The nanobody covered a surface of its target, an Xcc1710-like domain-containing protein, where a short strand and its adjoining loops lie beside a helix, mixing acidic and hydrophobic side chains. All structures and binding effects here were computed, and experiments would be needed to confirm them.

Target sequence: MPLNQEHPDYTYALRAADGRHAKVNEQILQQSFILMPDELVEHWPVPSLGQLQPAHMDAVLALNPAVILLGTGERQQFPSTDVLAACLTRGIGLEAMTNAAAARTYNVLASEGRRVALAMIVGG

Starting nanobody: EVQLQASGGGLVQAGGSLRLSCAASRSDFKYNNRGWYRQAPGKQRELVASINKNGIAYYPDSVKGRFAISRDNAENTVYLQMNSLKPEDTAVYYCNTISKDAELFWGQGTQVTVSS

A model of the two together, with the target as the first chain:
Amino acid sequence: MPLNQEHPDYTYALRAADGRHAKVNEQILQQSFILMPDELVEHWPVPSLGQLQPAHMDAVLALNPAVILLGTGERQQFPSTDVLAACLTRGIGLEAMTNAAAARTYNVLASEGRRVALAMIVGG
Amino acid sequence: EVQLQASGGGLVQAGGSLRLSCAASRSDFKYNNRGWYRQAPGKQRELVASINKNGIAYYPDSVKGRFAISRDNAENTVYLQMNSLKPEDTAVYYCNTISKDAELFWGQGTQVTVSS
Repeated sequence: MPLNQEHPDYTYALRAADGRHAKVNEQILQQSFILMPDELVEHWPVPSLGQLQPAHMDAVLALNPAVILLGTGERQQFPSTDVLAACLTRGIGLEAMTNAAAARTYNVLASEGRRVALAMIVGG
Repeated sequence: EVQLQASGGGLVQAGGSLRLSCAASRSDFKYNNRGWYRQAPGKQRELVASINKNGIAYYPDSVKGRFAISRDNAENTVYLQMNSLKPEDTAVYYCNTISKDAELFWGQGTQVTVSS
């Protein structure tokens, strides 16, 4: 039998999120991270929105999401047009929102079985 | 730094099969997310398969059912079994890996050519 990979149950839930930390299941994250329902990348080297560049989205896109949620901290902020273009040229939408809103939206989409990626900026 | 070596490409008739391999130079990357992408001339590089550290695979609709990704952690290698190949599968195929720190590494490509 070849490797027949079934899509598993939803694994990672956001328990709390603000501009300084997030709680993914029982793990506290105090640095920016990337999360999908079945995978966590614990360190995303983007300490603030002002430092976010198109190349930083390469790792997010490599996880093959259907939609990207960008958590911008305590306040909704918008990434540069170059960052948006990096996602859109591959047909993937990016929605920017506060970390709290991103956490709630992520949990809803993940519970629906959607391939949502959450890129959350923490600490800045 | 990790180096990824993709191999196994070649010329094959439509309906045929090929198996690509991607060996990583460091064992500490064997548990990372791994992917296979392809790029045809004049096209953007596109995903054809990925497999995460837990062995969960994803395929876009264009190859689902025809391609299978697998990993052999003892050999630090990821494979792509490509069946029922079509001329539109002709491309340079690349493998990649993503570290837990969101570092993206690419291998050199291997050419796959599918003739009608």

Numbering is sequential along each chain, without an antibody scheme. Every mutation was made in the nanobody, and each step was built on the running best and compared with it.

The first step changed Ser99 to Ile in CDR3, where the serine only grazed target Val41. The modelled interaction got much weaker, and no reliable binding pose emerged. A residue can make little contact and still have little room, which may have been the case here.

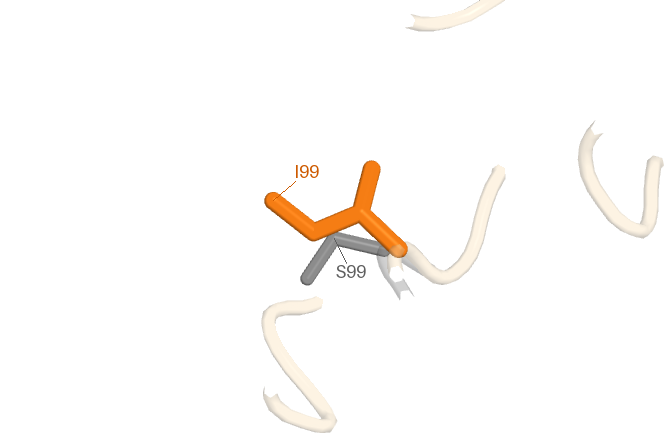
Ser99 to Ile, with the old side chain gray and the new one orange; target residues, blue in these close-ups, are too distant to appear. The close-ups each come from a single predicted structure, whose polar contacts are dashed; the text counts only contacts that most of the models share.

Next, Ser99 to Ile was combined with Ala102 to Pro and Leu104 to Asp. Ala102 had rested against target Trp44, and Leu104 against target Asp58 and Ala62. The set was predicted to be strongly deleterious and gave no dependable pose. Ile99 alone could account for that, although a carboxylate beside target Asp58 may have added repulsion.

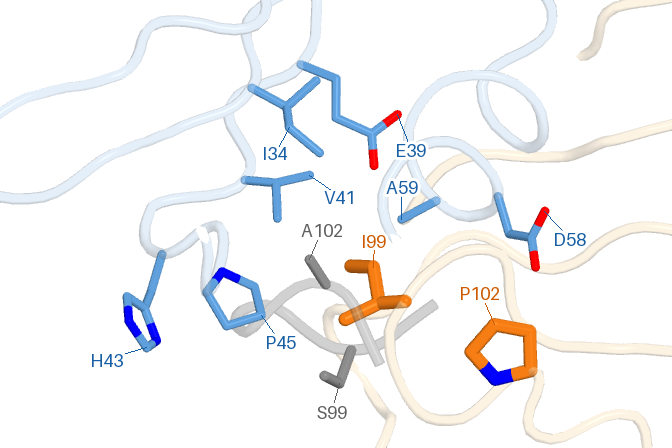
Ala102 to Pro and Ser99 to Ile, overlaid on the earlier pose near target Val41, His43 and Pro45.

Asn33 to His, Gly55 to His and Ala102 to Trp came together. Asn33 in CDR1 had hydrogen-bonded to target Glu39, Gly55 had no steady partner, and Ala102 lay on target Trp44. The modelled interaction weakened sharply, leaving the placement uncertain. The bulky indole was a plausible cause, though it was not isolated.

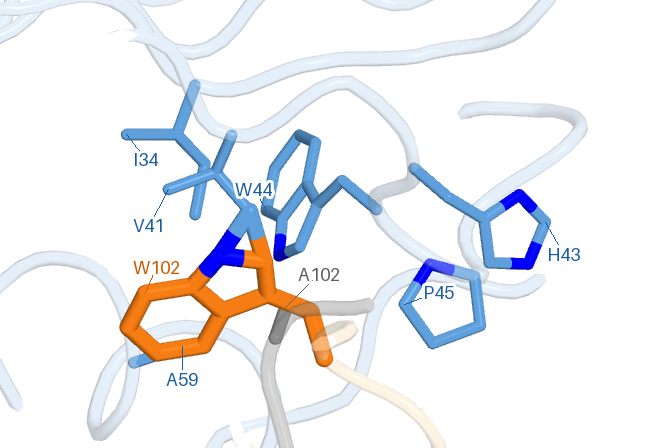
Ala102 to Trp, with target His43, Trp44 and Pro45.

Asn33 to Asp and Ser50 to Ala altered the partner of target Glu39 and a CDR2 serine that brushed target Asn64. The pair was predicted to be highly deleterious. Without a trustworthy pose, I could only suspect repulsion between the new aspartate and that glutamate.

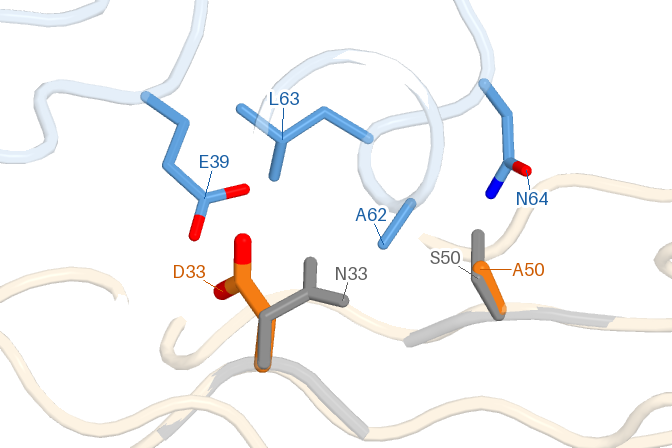
Asn33 to Asp and Ser50 to Ala, overlaid on the earlier pose near target Glu39 and Asn64.

Ile98 to Val shortened a CDR3 side chain lying against Ala62 and Leu63 of the target helix. This was predicted to be neutral and was not kept. Valine retained only the Leu63 contact, while nanobody Lys53 gained a hydrogen bond to target Tyr12, perhaps offsetting the loss.

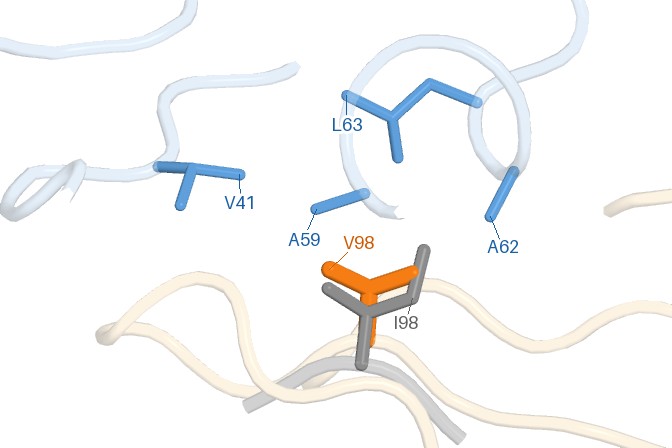
Ile98 to Val, with target Ala62 and Leu63.

Asp101 to Ser removed a charge in light contact with target His43 and Pro45. The modelled interaction got weaker. The pose shifted, with serine skimming the same residues and target Val41, so the aspartate may have helped position CDR3 despite its sparse contacts.

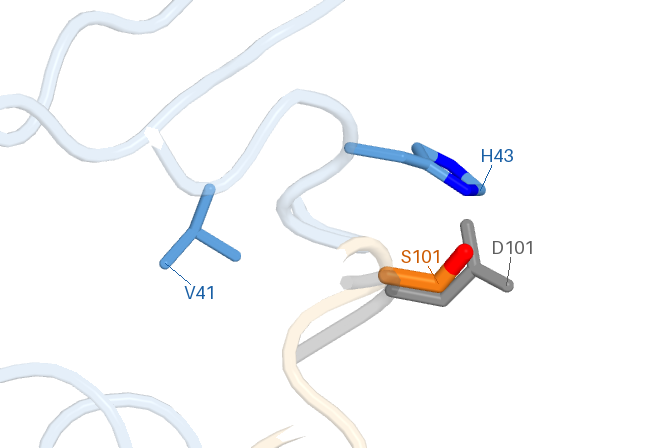
Asp101 to Ser, with target Val41 and His43.

Tyr58 to Phe and Leu104 to Asn changed the residues lying on target Arg115 and the target helix, respectively. Together they were predicted to be strongly deleterious, and the complex could not be modelled with confidence. Losing the tyrosine hydroxyl or the leucine's hydrophobic surface could have been responsible.

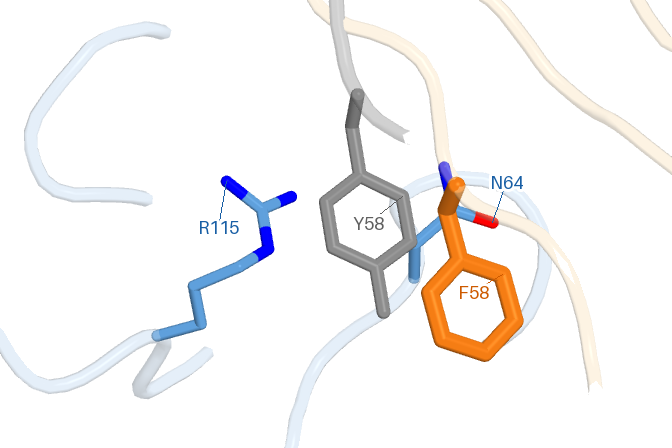
Tyr58 to Phe, with target Asn64 and Arg115.

Ala102 to Leu, on its own, enlarged the residue against target Trp44. The modelled interaction became far weaker, with no convincing pose. Since leucine is also hydrophobic, the likely difficulty was its size.

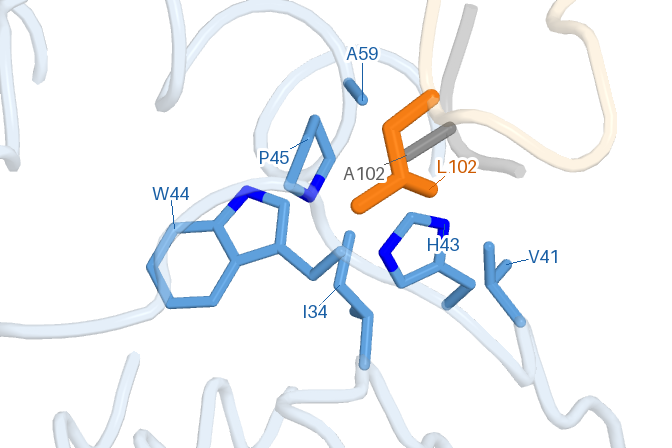
Ala102 to Leu, overlaid on the earlier pose near target His43, Trp44 and Pro45.

The next step paired Tyr58 to Ile with Lys100 to Asn. The tyrosine had leaned on target Arg115, and the lysine's backbone had hydrogen-bonded to that of target His43. The modelled interaction got stronger, and this variant replaced the starting design as the running best. Both contacts survived, and nanobody Asn54 gained a hydrogen bond to the backbone of target Asp38. That bond may have helped, but neither mutation could be credited alone.

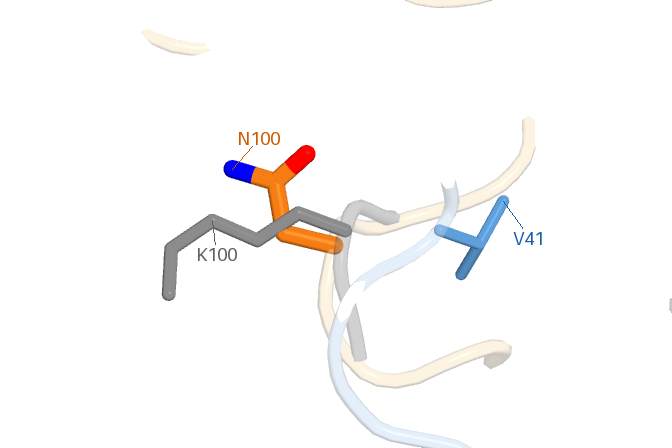
Lys100 to Asn, with target Val41.

Asn33 to Arg replaced a residue that now hydrogen-bonded to target Glu39 and lay against both it and Leu63. The mutation was predicted to be strongly beneficial and was carried forward. Arginine formed salt bridges with target Asp38 and Glu39, made a backbone hydrogen bond to Glu39 and still touched Leu63. The pose shifted: nanobody Tyr37 gained a hydrogen bond to target Asn64, and Asn100 a backbone pairing with target Glu42, while nanobody Asn54 and Ile56 let go of Asp38. Reaching two carboxylates probably outweighed the nearby positive charge of target Arg115.

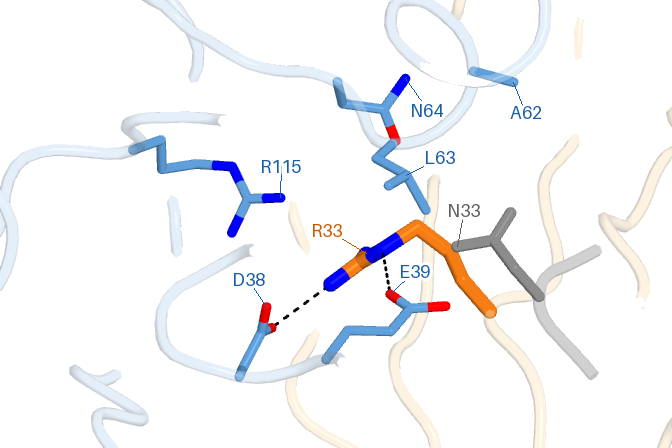
Asn33 to Arg, with target Asp38, Glu39, Leu63 and Arg115.

Ile98 to Pro changed a residue now covering target Ala59, Ala62 and Leu63. A much weaker modelled interaction followed, with no settled pose. Proline lacks an amide hydrogen and restricts the backbone, so it may have distorted the base of CDR3.

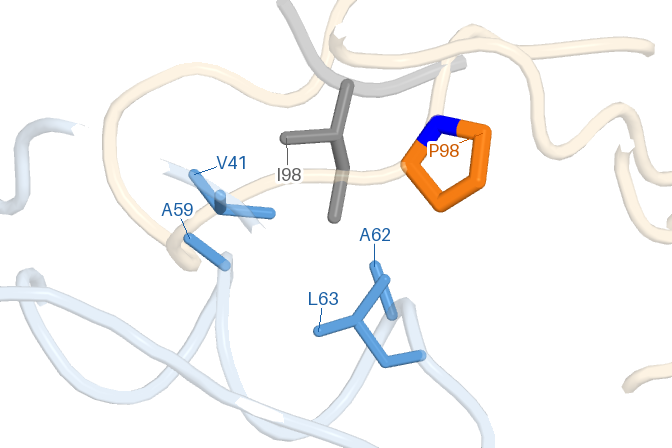
Ile98 to Pro, overlaid on the earlier pose near target Ala59, Ala62 and Leu63.

Arg33 to Lys came with Ser50 to Thr and Ile58 to Thr. Arg33 had bridged the target's acidic pair, Ser50 had hydrogen-bonded to target Asn64, and Ile58 had touched target Leu3, Gln5 and Arg115. The combination was predicted to be highly deleterious. Lysine lay on Glu39 and Leu63 without salt bridges, still near Arg115. Nanobody Thr58 only grazed the target, and Asn64 lost its bonds to nanobody positions 50 and 37. Positive charge alone seemed insufficient at position 33, although the threonines confounded the comparison.

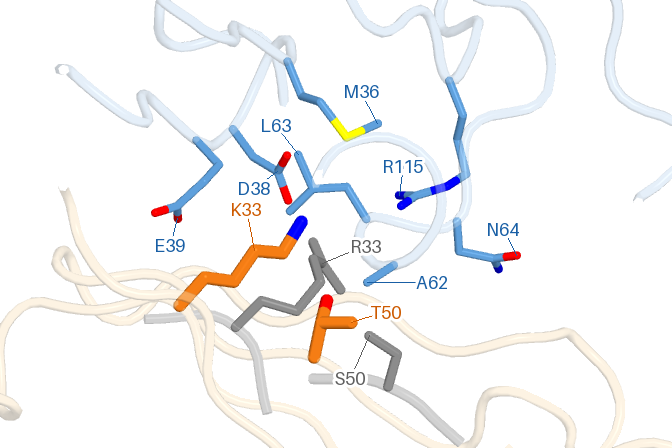
Arg33 to Lys and Ser50 to Thr, with target Asp38, Glu39 and Asn64.

Asn54 to His, Ser99 to Gly and Ala102 to Asp followed. Asn54 had hydrogen-bonded to target Asp9, Ser99 had brushed target Val41, and Ala102 had paired backbones with target His43 while touching Trp44. The modelled interaction got far weaker, and no pose was reliable. Burying a charge at position 102 was one possible cause, and a more flexible loop another.

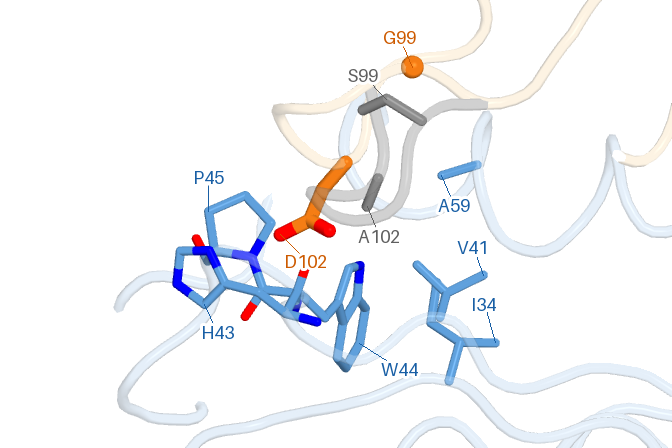
Ala102 to Asp and Ser99 to Gly, overlaid on the earlier pose near target Val41, His43 and Trp44.

Ser50 to Asp and Asn52 to Asp changed two hydrogen-bonding residues, the first partnered with target Asn64 and the second with target Asp9 and Asp38. The prediction was strongly deleterious, without a clear placement. The added carboxylates may have been repelled by those target aspartates.

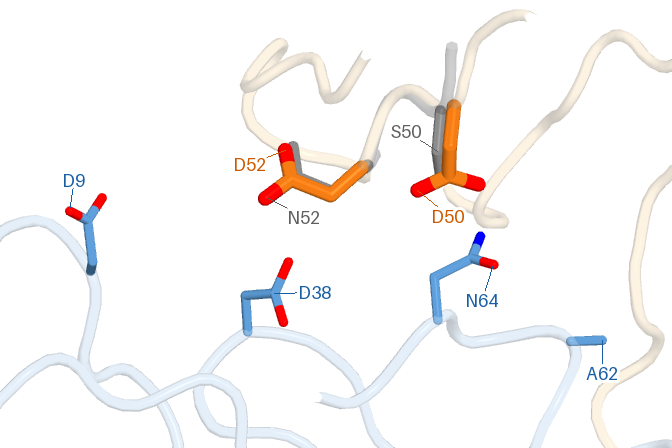
Asn52 to Asp and Ser50 to Asp, with target Asp9, Asp38 and Asn64.

Asn100 to Thr altered the residue whose backbone paired with target Glu42 and His43. The modelled interaction was essentially unchanged, and asparagine stayed. Threonine kept both bonds, as main-chain contacts would allow, although nanobody Arg33 lost its backbone hydrogen bond to target Glu39.

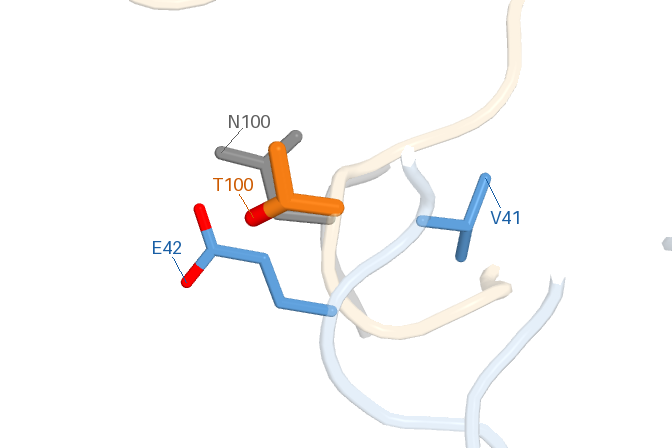
Asn100 to Thr, with target Val41 and Glu42.

Lys30 to Thr, Ile98 to Val and Ser99 to Thr were made together. Lys30 had no steady contact, Ile98 lay on the target helix, and Ser99 skimmed target Val41. The set was predicted to be beneficial and became the running best. The threonines added no contacts, and valine lost target Ala59. However, nanobody Asn32 gained a hydrogen bond to the backbone of target Leu40 and a contact with Val41, while nanobody Asn52 traded packing on target Asp38 for a bond to its backbone. The gain therefore looked indirect and could not be assigned to one mutation.

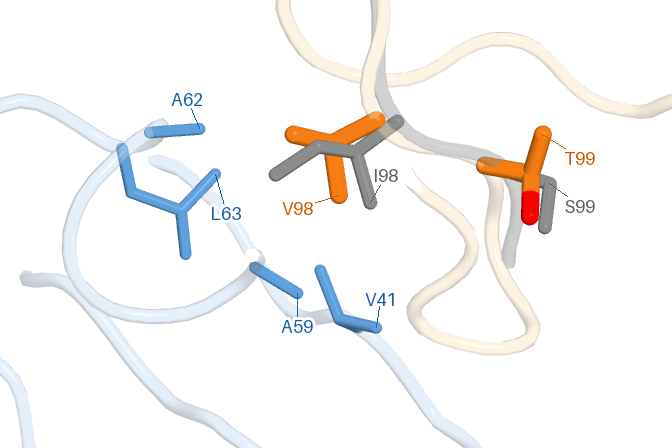
Ile98 to Val and Ser99 to Thr, with target Val41, Ala62 and Leu63.

Arg33 to Asn and Asn100 to Tyr replaced the salt-bridge partner of target Asp38 and Glu39 and the residue bonded to target Glu42 and His43. The modelled interaction weakened greatly. Asn33 touched only target Leu63, and Tyr100 kept only the backbone bond to His43. Nanobody Asn32 also lost its new contacts, and Asn52 a bond to Asp38. The missing salt bridges probably explained much of this, given arginine's earlier effect alone.

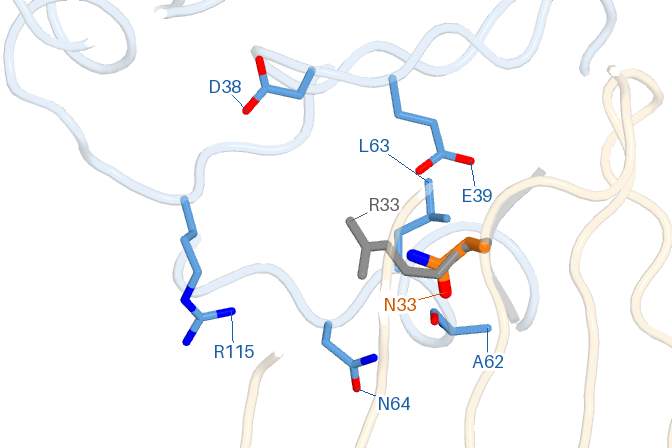
Arg33 to Asn, with target Asp38, Glu39 and Leu63.

Ile58 to Val was joined by Asp101 to Ala and Leu104 to Lys. Ile58 had rested on target Asn64 and Arg115, Asp101 had hydrogen-bonded to target His43, and Leu104 had covered target Asp58 and Ala62. This was predicted to be severely deleterious and yielded no credible pose. Removing the hydrogen bond and putting a charge on the helix contact could both have contributed.

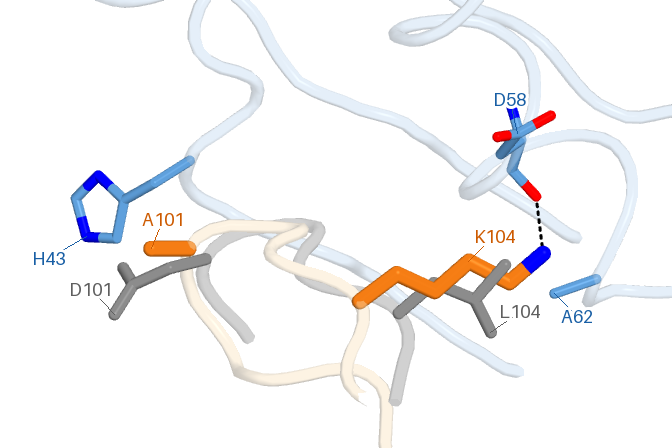
Leu104 to Lys and Asp101 to Ala, with target His43, Asp58 and Ala62.

The best design overall carried Lys30 to Thr, Asn33 to Arg, Tyr58 to Ile, Ile98 to Val, Ser99 to Thr and Lys100 to Asn. Its interface was confidently predicted, and its modelled interaction was far stronger than that of the starting nanobody.

Final nanobody: EVQLQASGGGLVQAGGSLRLSCAASRSDFTYNRRGWYRQAPGKQRELVASINKNGIAIYPDSVKGRFAISRDNAENTVYLQMNSLKPEDTAVYYCNTVTNDAELFWGQGTQVTVSS

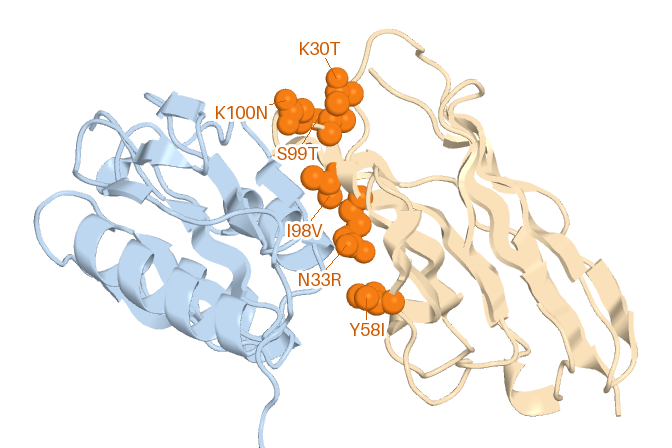
The final complex, with the target pale blue, the nanobody pale orange and the mutated side chains as orange spheres.

Above all, the predictions favored arginine at nanobody position 33, reaching target Asp38 and Glu39. Around it they favored neutral hydrogen-bonding residues: Asn32 against the backbone of target Leu40, Asn52 against target Asp38, and Tyr37 and Ser50 against target Asn64. Nanobody Leu47 and Ile58 supplied packing around that asparagine, with Ile58 also meeting target Arg115.

In CDR3, the favored arrangement paired the backbones of positions 100 and 102 with the target's Glu42 and His43 loop. Asparagine or threonine served at 100, alongside serine or threonine at 99, aspartate at 101 and a small alanine at 102. Valine or isoleucine at 98 and leucine at 104 covered the target helix.

The predictions disfavored proline at 98, isoleucine at 99, serine at 101 and extra bulk at 102. With less certainty, because those mutations came in groups, they also argued against acidic residues at 33, 50 and 52 and polar or charged replacements for Leu104.